Client: My target is a STAS/SEC14 domain-containing protein from Hymenobacter: MRLTYRPDLRILFMRWTRLVSSQEHRTGYLQGLQFAREHQAGHWLVDLRTRGLAEAADFKWILQEFRPQMQQALPGISFRIAYLVTPYHQEVITSRLVAEEKMFRSFIEEKDAYQWLGTPMAEAS

My starting design is a 71-residue minibinder: NEEESDAAIKRRALRIARKYWPKAEAIMKETGSSPMKAMIDVLKEEGVSDRDINLGSYGAYKIAKRRAAAQ

Co-folded model of the target and the binder:
Amino acid sequence: MRLTYRPDLRILFMRWTRLVSSQEHRTGYLQGLQFAREHQAGHWLVDLRTRGLAEAADFKWILQEFRPQMQQALPGISFRIAYLVTPYHQEVITSRLVAEEKMFRSFIEEKDAYQWLGTPMAEAS
Amino acid sequence: NEEESDAAIKRRALRIARKYWPKAEAIMKETGSSPMKAMIDVLKEEGVSDRDINLGSYGAYKIAKRRAAAQ
Repeated sequence: MRLTYRPDLRILFMRWTRLVSSQEHRTGYLQGLQFAREHQAGHWLVDLRTRGLAEAADFKWILQEFRPQMQQALPGISFRIAYLVTPYHQEVITSRLVAEEKMFRSFIEEKDAYQWLGTPMAEAS
Repeated sequence: NEEESDAAIKRRALRIARKYWPKAEAIMKETGSSPMKAMIDVLKEEGVSDRDINLGSYGAYKIAKRRAAAQ
């Protein structure tokens, strides 16, 4: 997993290039959160296009256990997490994100993800 | 430098989708499924890796987008 920050875009990029163990997956997200604290970055692009399908338990951990840690680590920061996925992956993620669409959305095209991450939270609707 | 990851992803995705496109298109015409759903179904039946099913679905999306723009 690779982390970069684009200060011109104010986007944290988290790129997953292969499948990893559940422990490595959790460690990677916690490392991403520490990187986000250093940059005060609430807008993330998570590129999953080459990783393959995550296990359901690992995705559940993101929504149920990791998300509260994000809110605690960056108080007063609005979060938008854009998942860059393939159509194969998007059906699974979309069903899991429907209740959280203000904070989490999936995209197939990078340009659409950049556009949503550049939109102010008050105008997201 | 963007060619090292994003361009390689796009090339592999299109290569997979083009290989199986005739079968996917036949399913689309028969069932009315989207190109991406038809491609996923074909690739699952072919027994390819989850990574290649993922990339093939992306390739099918790109092919369909091109064809829609050409109409």

How does it sit?

Consultant: The structures and binding effects here are all computed predictions, not measurements. Binder helices 2 and 3 gather around target T86, P87 and Y88, and the far end of helix 3 reaches target I108 and E109, where binder K62 and K65 form salt bridges. Helix 1 meets target R49 and T50. Each trial mutates the parent sequence, meaning the best binder so far.

Client: Binder K44, in helix 2, rests against target Y88. Suppose K44→R were introduced. What would happen to predicted binding?

Consultant: Probably little change, so the parent stays. Arginine only grazes Y88, suggesting that this contact matters little.

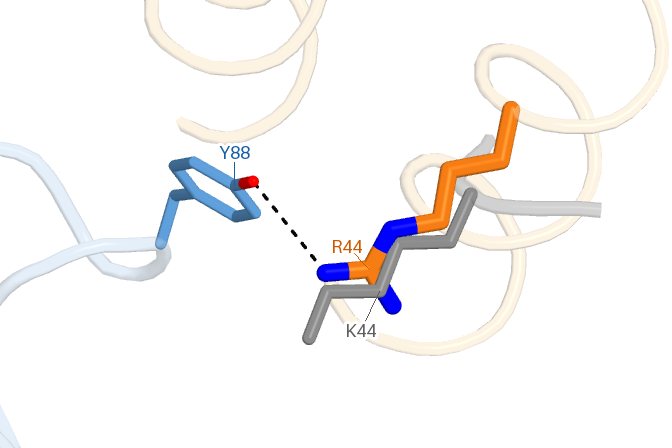
K44→R beside target Y88, with the old side chain gray, the new one orange and target residues blue. Dashes in these pictures mark polar contacts in a single prediction; the text follows the consensus of the predictions, so the two can differ.

Client: In helix 3, S57 hydrogen-bonds to the backbone of target Y88, while Y58 and Y61 cover target P87 and I108. Does S57→F with Y58→V and Y61→H weaken modelled binding?

Consultant: Yes, greatly, in the prediction. No reliable pose emerges, and no single mutation can be blamed.

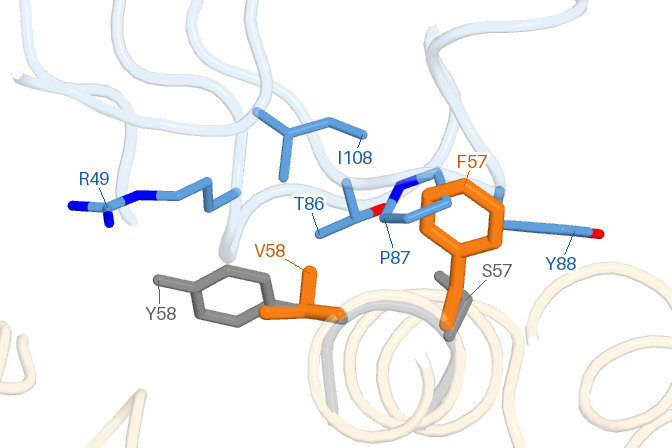
Y58→V and S57→F, overlaid on the parent's pose, near target T86, P87 and Y88.

Client: Binder N54 hydrogen-bonds to target T86, while R51 and L55 brush target T50 and R49, respectively. Is it correct that R51→K, N54→R and L55→K together outperform the parent?

Consultant: No, the variant is predicted to underperform, and its placement is uncertain. Losing the asparagine's hydrogen bond may contribute.

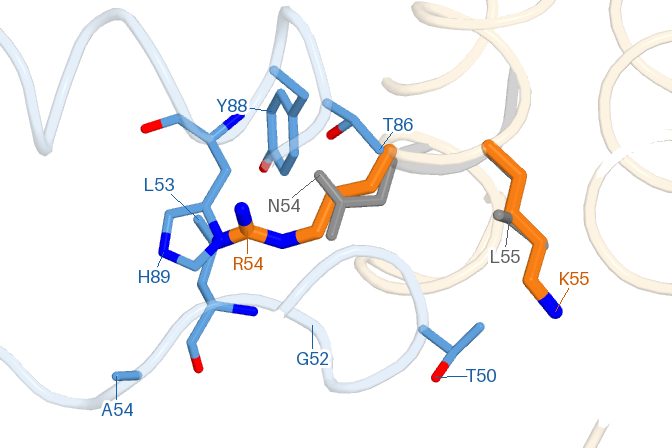
N54→R and L55→K, overlaid on the parent's pose, near target T50, T86 and Y88.

Client: Binder D6 pairs with target R49, I53 touches target Y88, and Y61 spans target P87, I108 and E109. Would D6→Q, I53→Y and Y61→F raise or lower predicted binding relative to the parent?

Consultant: Lower it sharply, most likely. Without a dependable pose, contacts cannot tell us why.

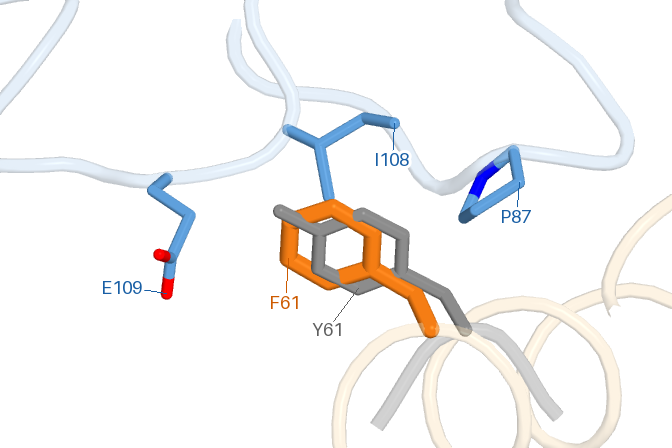
Y61→F beside target P87, I108 and E109.

Client: Binder K44 and I53 both meet target Y88, and Y61 meets target I108. Suppose K44→R, I53→H and Y61→H came together?

Consultant: Binding is expected to weaken greatly, with no settled pose. K44→R is neutral alone, so suspicion falls on one or both histidines, which may pack less well.

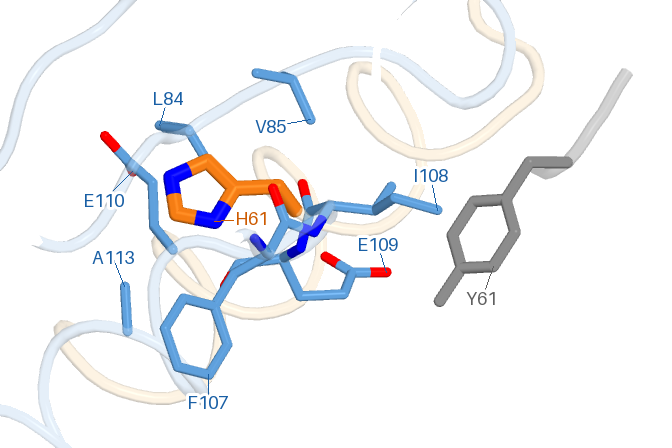
Y61→H, overlaid on the parent's pose, near target I108 and E109.

Client: Binder I40 and I53 lean on target Y88, and R51 skims target T50. Does I40→F with R51→E and I53→R weaken computed binding?

Consultant: Yes, a large loss is predicted, and the pose is unresolved. Replacing two compact hydrophobic side chains with a ring and a charge may spoil the fit around Y88.

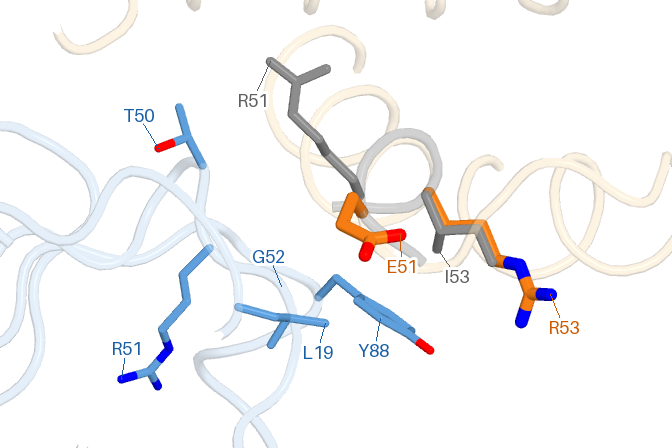
R51→E and I53→R, overlaid on the parent's pose, near target T50 and Y88.

Client: Take I40→Y, R51→H and N54→D, at positions touching target Y88, T50 and T86, respectively. Is it fair to say this beats the parent?

Consultant: No, it is expected to fall far short, with no trustworthy placement. Bulk at 40 or charge at 54 could be responsible.

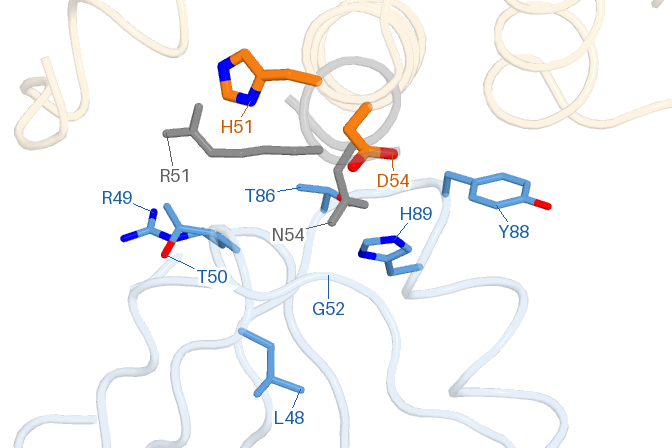
N54→D and R51→H near target T50, T86 and Y88.

Client: Binder S57 nestles against target P87 and Y88, bonding to the latter's backbone. Would S57→W alone raise or lower predicted binding?

Consultant: Lower it substantially, most likely. No clear pose remains; a site so near the target backbone probably lacks room for tryptophan.

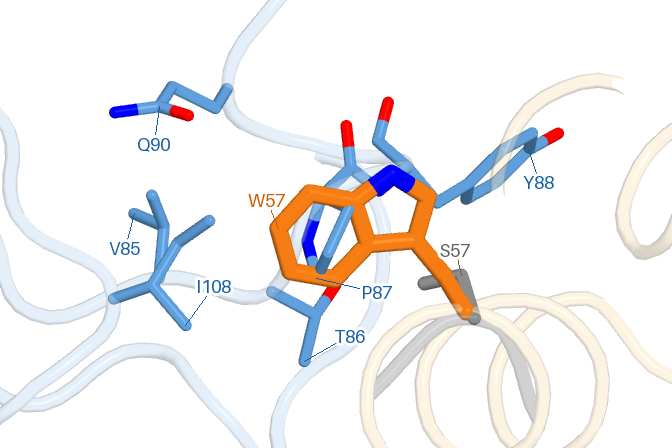
S57→W, overlaid on the parent's pose, near target P87 and Y88.

Client: Suppose I40→L and I53→E changed two contacts with target Y88, while Y61→V replaced the ring over target P87 and I108. What then?

Consultant: Binding is predicted to be much weaker. The pose is uncertain, but charge at 53 and a shorter side chain at 61 could each cost hydrophobic contact.

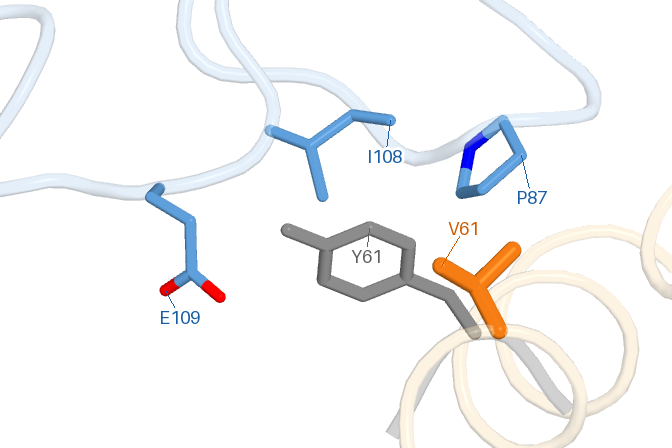
Y61→V, overlaid on the parent's pose, near target P87, I108 and E109.

Client: Binder Y58 lies across target T86, P87 and I108, with I40 on target Y88 and R51 near target T50. Do I40→W, R51→Y and Y58→N weaken predicted binding?

Consultant: Yes, severely, as modelled, leaving no convincing pose. Crowding at 40 and losing the ring at 58 are both plausible causes.

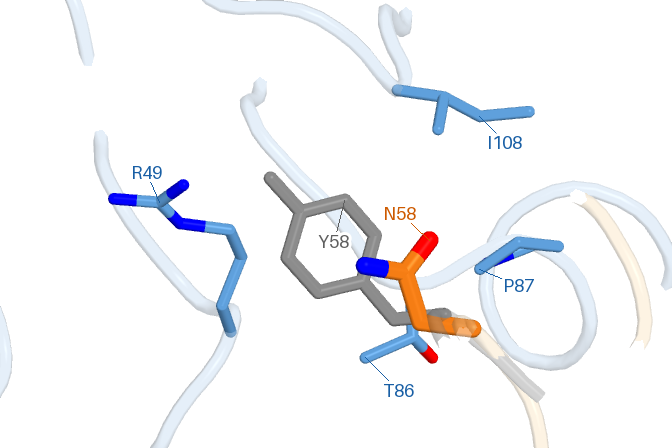
Y58→N beside target R49, T86, P87 and I108.

Client: Binder Y61 contacts target P87, I108 and the acidic E109. Is it correct that Y61→K alone outperforms the parent?

Consultant: No, it is predicted to underperform, without a well-defined pose. Any attraction to E109 apparently fails to repay the lost packing.

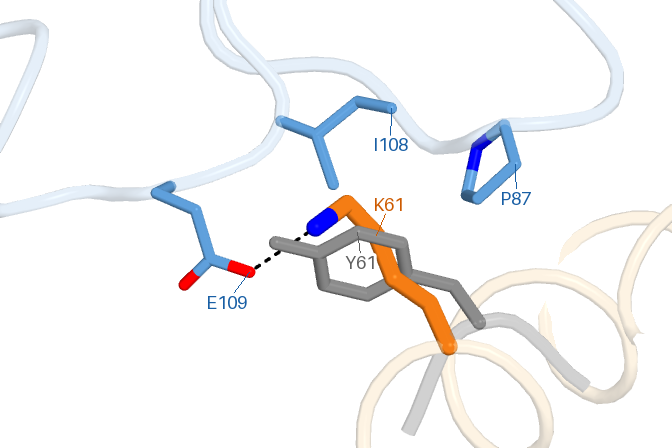
Y61→K beside target P87, I108 and E109.

Client: Would Y61→S, keeping a hydroxyl by those same target residues, raise or lower predicted binding?

Consultant: Lower it, most likely, again with uncertain placement. Serine is probably too short to cover that patch.

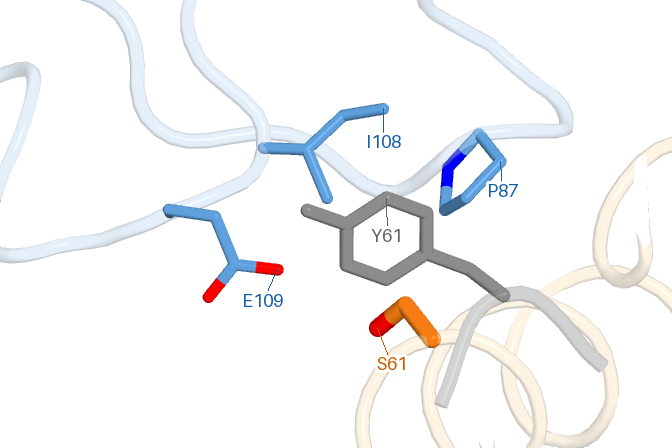
Y61→S beside target P87, I108 and E109.

Client: Binder I40 sits against target Y88. Suppose I40→F were introduced alone?

Consultant: Binding is expected to weaken greatly. No firm pose emerges, perhaps because the rigid ring crowds Y88. That could also help explain the earlier combinations with aromatics at 40.

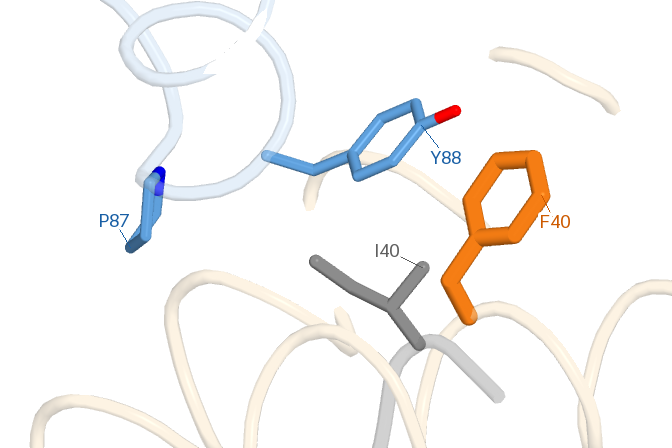
I40→F beside target P87 and Y88.

Client: Binder I40 and S57 meet target Y88, and Y61 covers target P87, I108 and E109. Does I40→L with S57→D and Y61→M weaken modelled binding?

Consultant: No, predicted binding looks about the same, so the starting design remains the parent. L40 still touches Y88, and D57 keeps the backbone hydrogen bond. M61 only brushes target R49 and I108, while binder Y58 gains contact with R49. That gain may offset the thinner packing at 61.

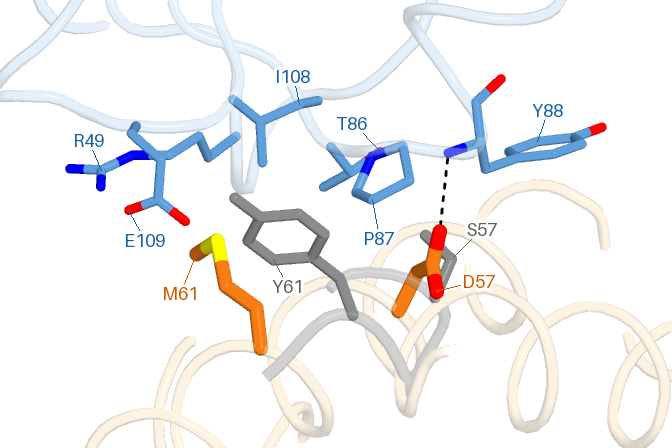
S57→D and Y61→M near target R49, Y88 and I108.

Client: Binder E3 has no lasting contact, D6 pairs with target R49 but lies near target E110, and Y58 covers target T86, P87 and I108. Is it correct that E3→D, D6→Q and Y58→F together outperform the parent?

Consultant: Yes, by a wide predicted margin, and this becomes the parent sequence. Q6 meets target T17 and hydrogen-bonds to target T50, F58 settles against target R49 and T86, and D3 has no steady partner. Binder K10 reaches T50 and binder D50 hydrogen-bonds to target Y88, although K44 leaves Y88 and K62 loses its salt bridge. Relieving repulsion near E110 or shedding the hydroxyl at 58 may help, but neither effect is isolated.

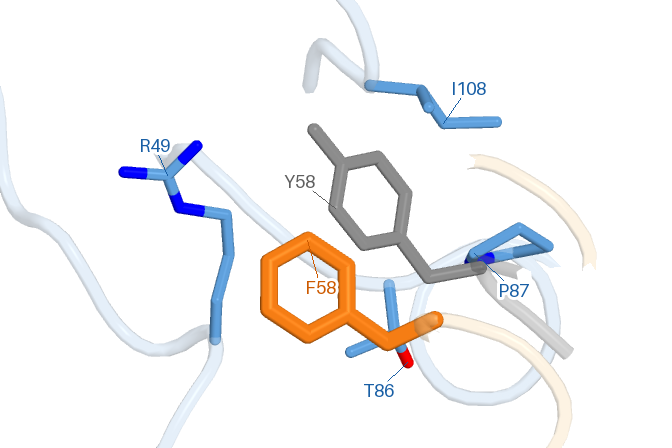
Y58→F beside target R49, T86, P87 and I108.

Client: Now binder Q6 hydrogen-bonds to target T50 and Y61 to target E109, while I53 touches target Y88. Relative to this parent, would Q6→L, I53→A and Y61→E raise or lower predicted binding?

Consultant: Lower it steeply, most likely, with no reliable pose. Lost hydrogen bonds, reduced packing and an acid facing E109 could all contribute.

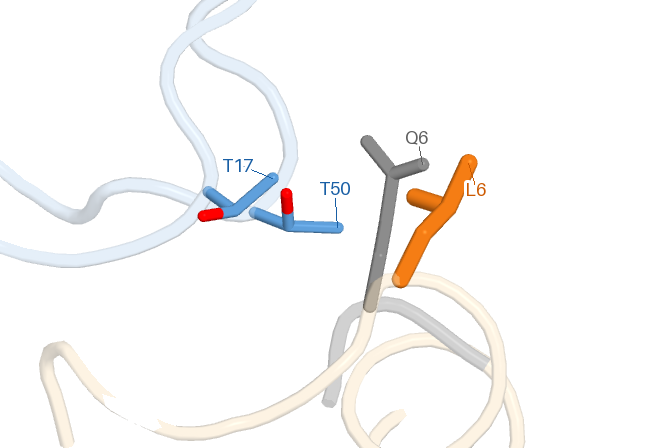
Q6→L, overlaid on the parent's pose, near target T17 and T50.

Client: Binder M36 touches target P87, while N54 and Y61 hydrogen-bond to target T86 and E109, respectively. Suppose M36→I, N54→F and Y61→F were introduced?

Consultant: Binding is predicted to be far weaker. I36 and F61 keep their packing, and F54 meets target G52, T86, Y88 and H89, but both hydrogen bonds vanish. The binder shifts, and its Q6 and K10 stop packing against target T50. Added hydrophobic surface seems a poor substitute for those polar contacts.

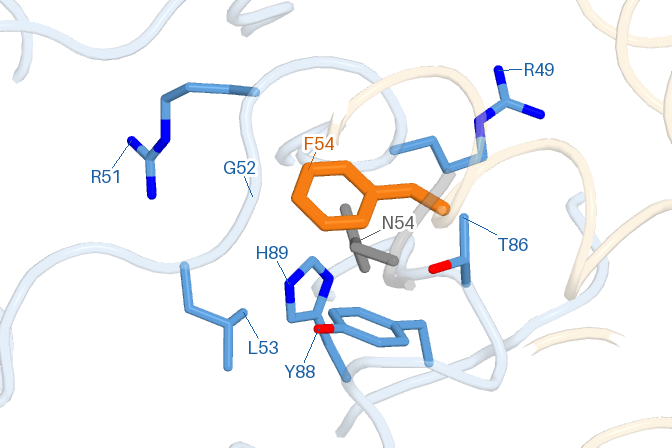
N54→F beside target G52, T86, Y88 and H89.

Client: Binder L55 makes only glancing contact with target R49. Does L55→D weaken computed binding?

Consultant: Yes, it is predicted to. The aspartate finds no steady partner, not even R49. The pose shifts: binder F58 gains target P87 and I108, while Q6 and I9 lose packing against target T50. The cost may come indirectly, through loosening helix 1's hold.

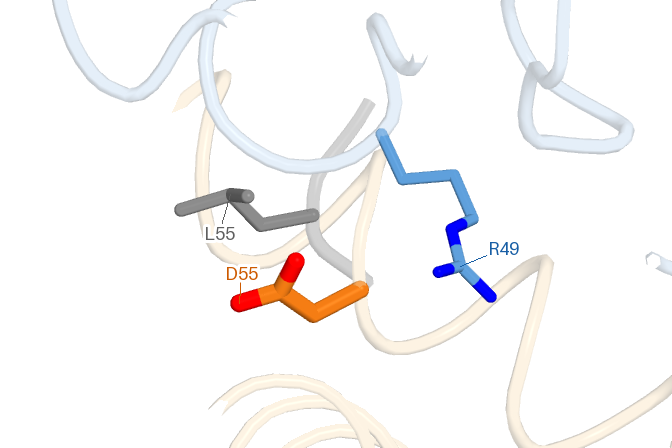
L55→D near target R49.

Client: Binder R51 has no steady target contact in this parent. Is it correct that R51→D outperforms it?

Consultant: Yes, it is predicted to bind better, and the mutation is kept. D51 just grazes target L53, and binder I9 gains target R18. These small changes do not clearly explain the gain.

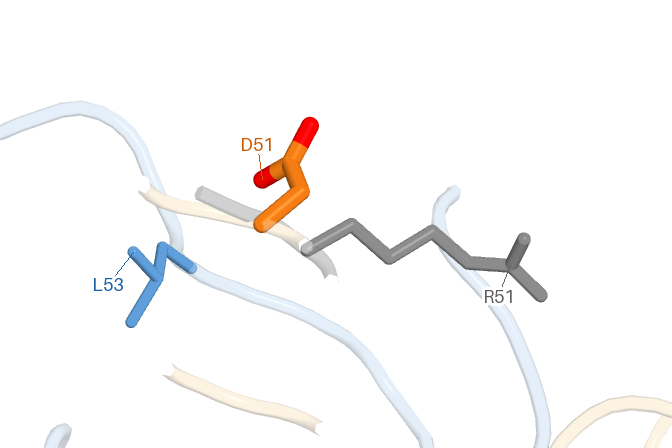
R51→D near target L53.

Client: Which design comes out best overall?

Consultant: The one carrying E3→D, D6→Q, R51→D and Y58→F, predicted to bind far better than the start: NEDESQAAIKRRALRIARKYWPKAEAIMKETGSSPMKAMIDVLKEEGVSDDDINLGSFGAYKIAKRRAAAQ

Its interface is modelled with confidence, and includes salt bridges from binder D3 to target R2 and from binder K44 to target E91.

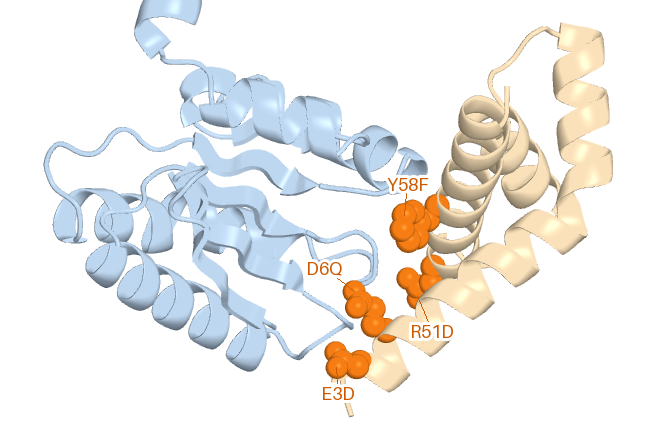
The final complex, with the target pale blue, the binder pale orange and side chains that differ from the start as orange spheres.

Client: So what does this target want from a binder?

Consultant: The predictions favor a snug fit around target T86, P87 and Y88. On the binder, that means nonaromatic hydrophobic side chains at 36, 40 and 53, a small hydrogen-bonding residue at 57, and polar partners such as D50 and N54. They favor tyrosine at 61, covering target P87 and I108 and bonding to target E109 alongside binder K65. Near target R49 and T50, they favor glutamine at 6 with phenylalanine at 58, a pairing seen only together with D3, and aspartate over arginine at 51.

Single mutations argue against phenylalanine at 40, tryptophan at 57, aspartate at 55, and lysine or serine at 61. Replacing binder I53 or N54 also looks risky, though that evidence comes only from combined mutations.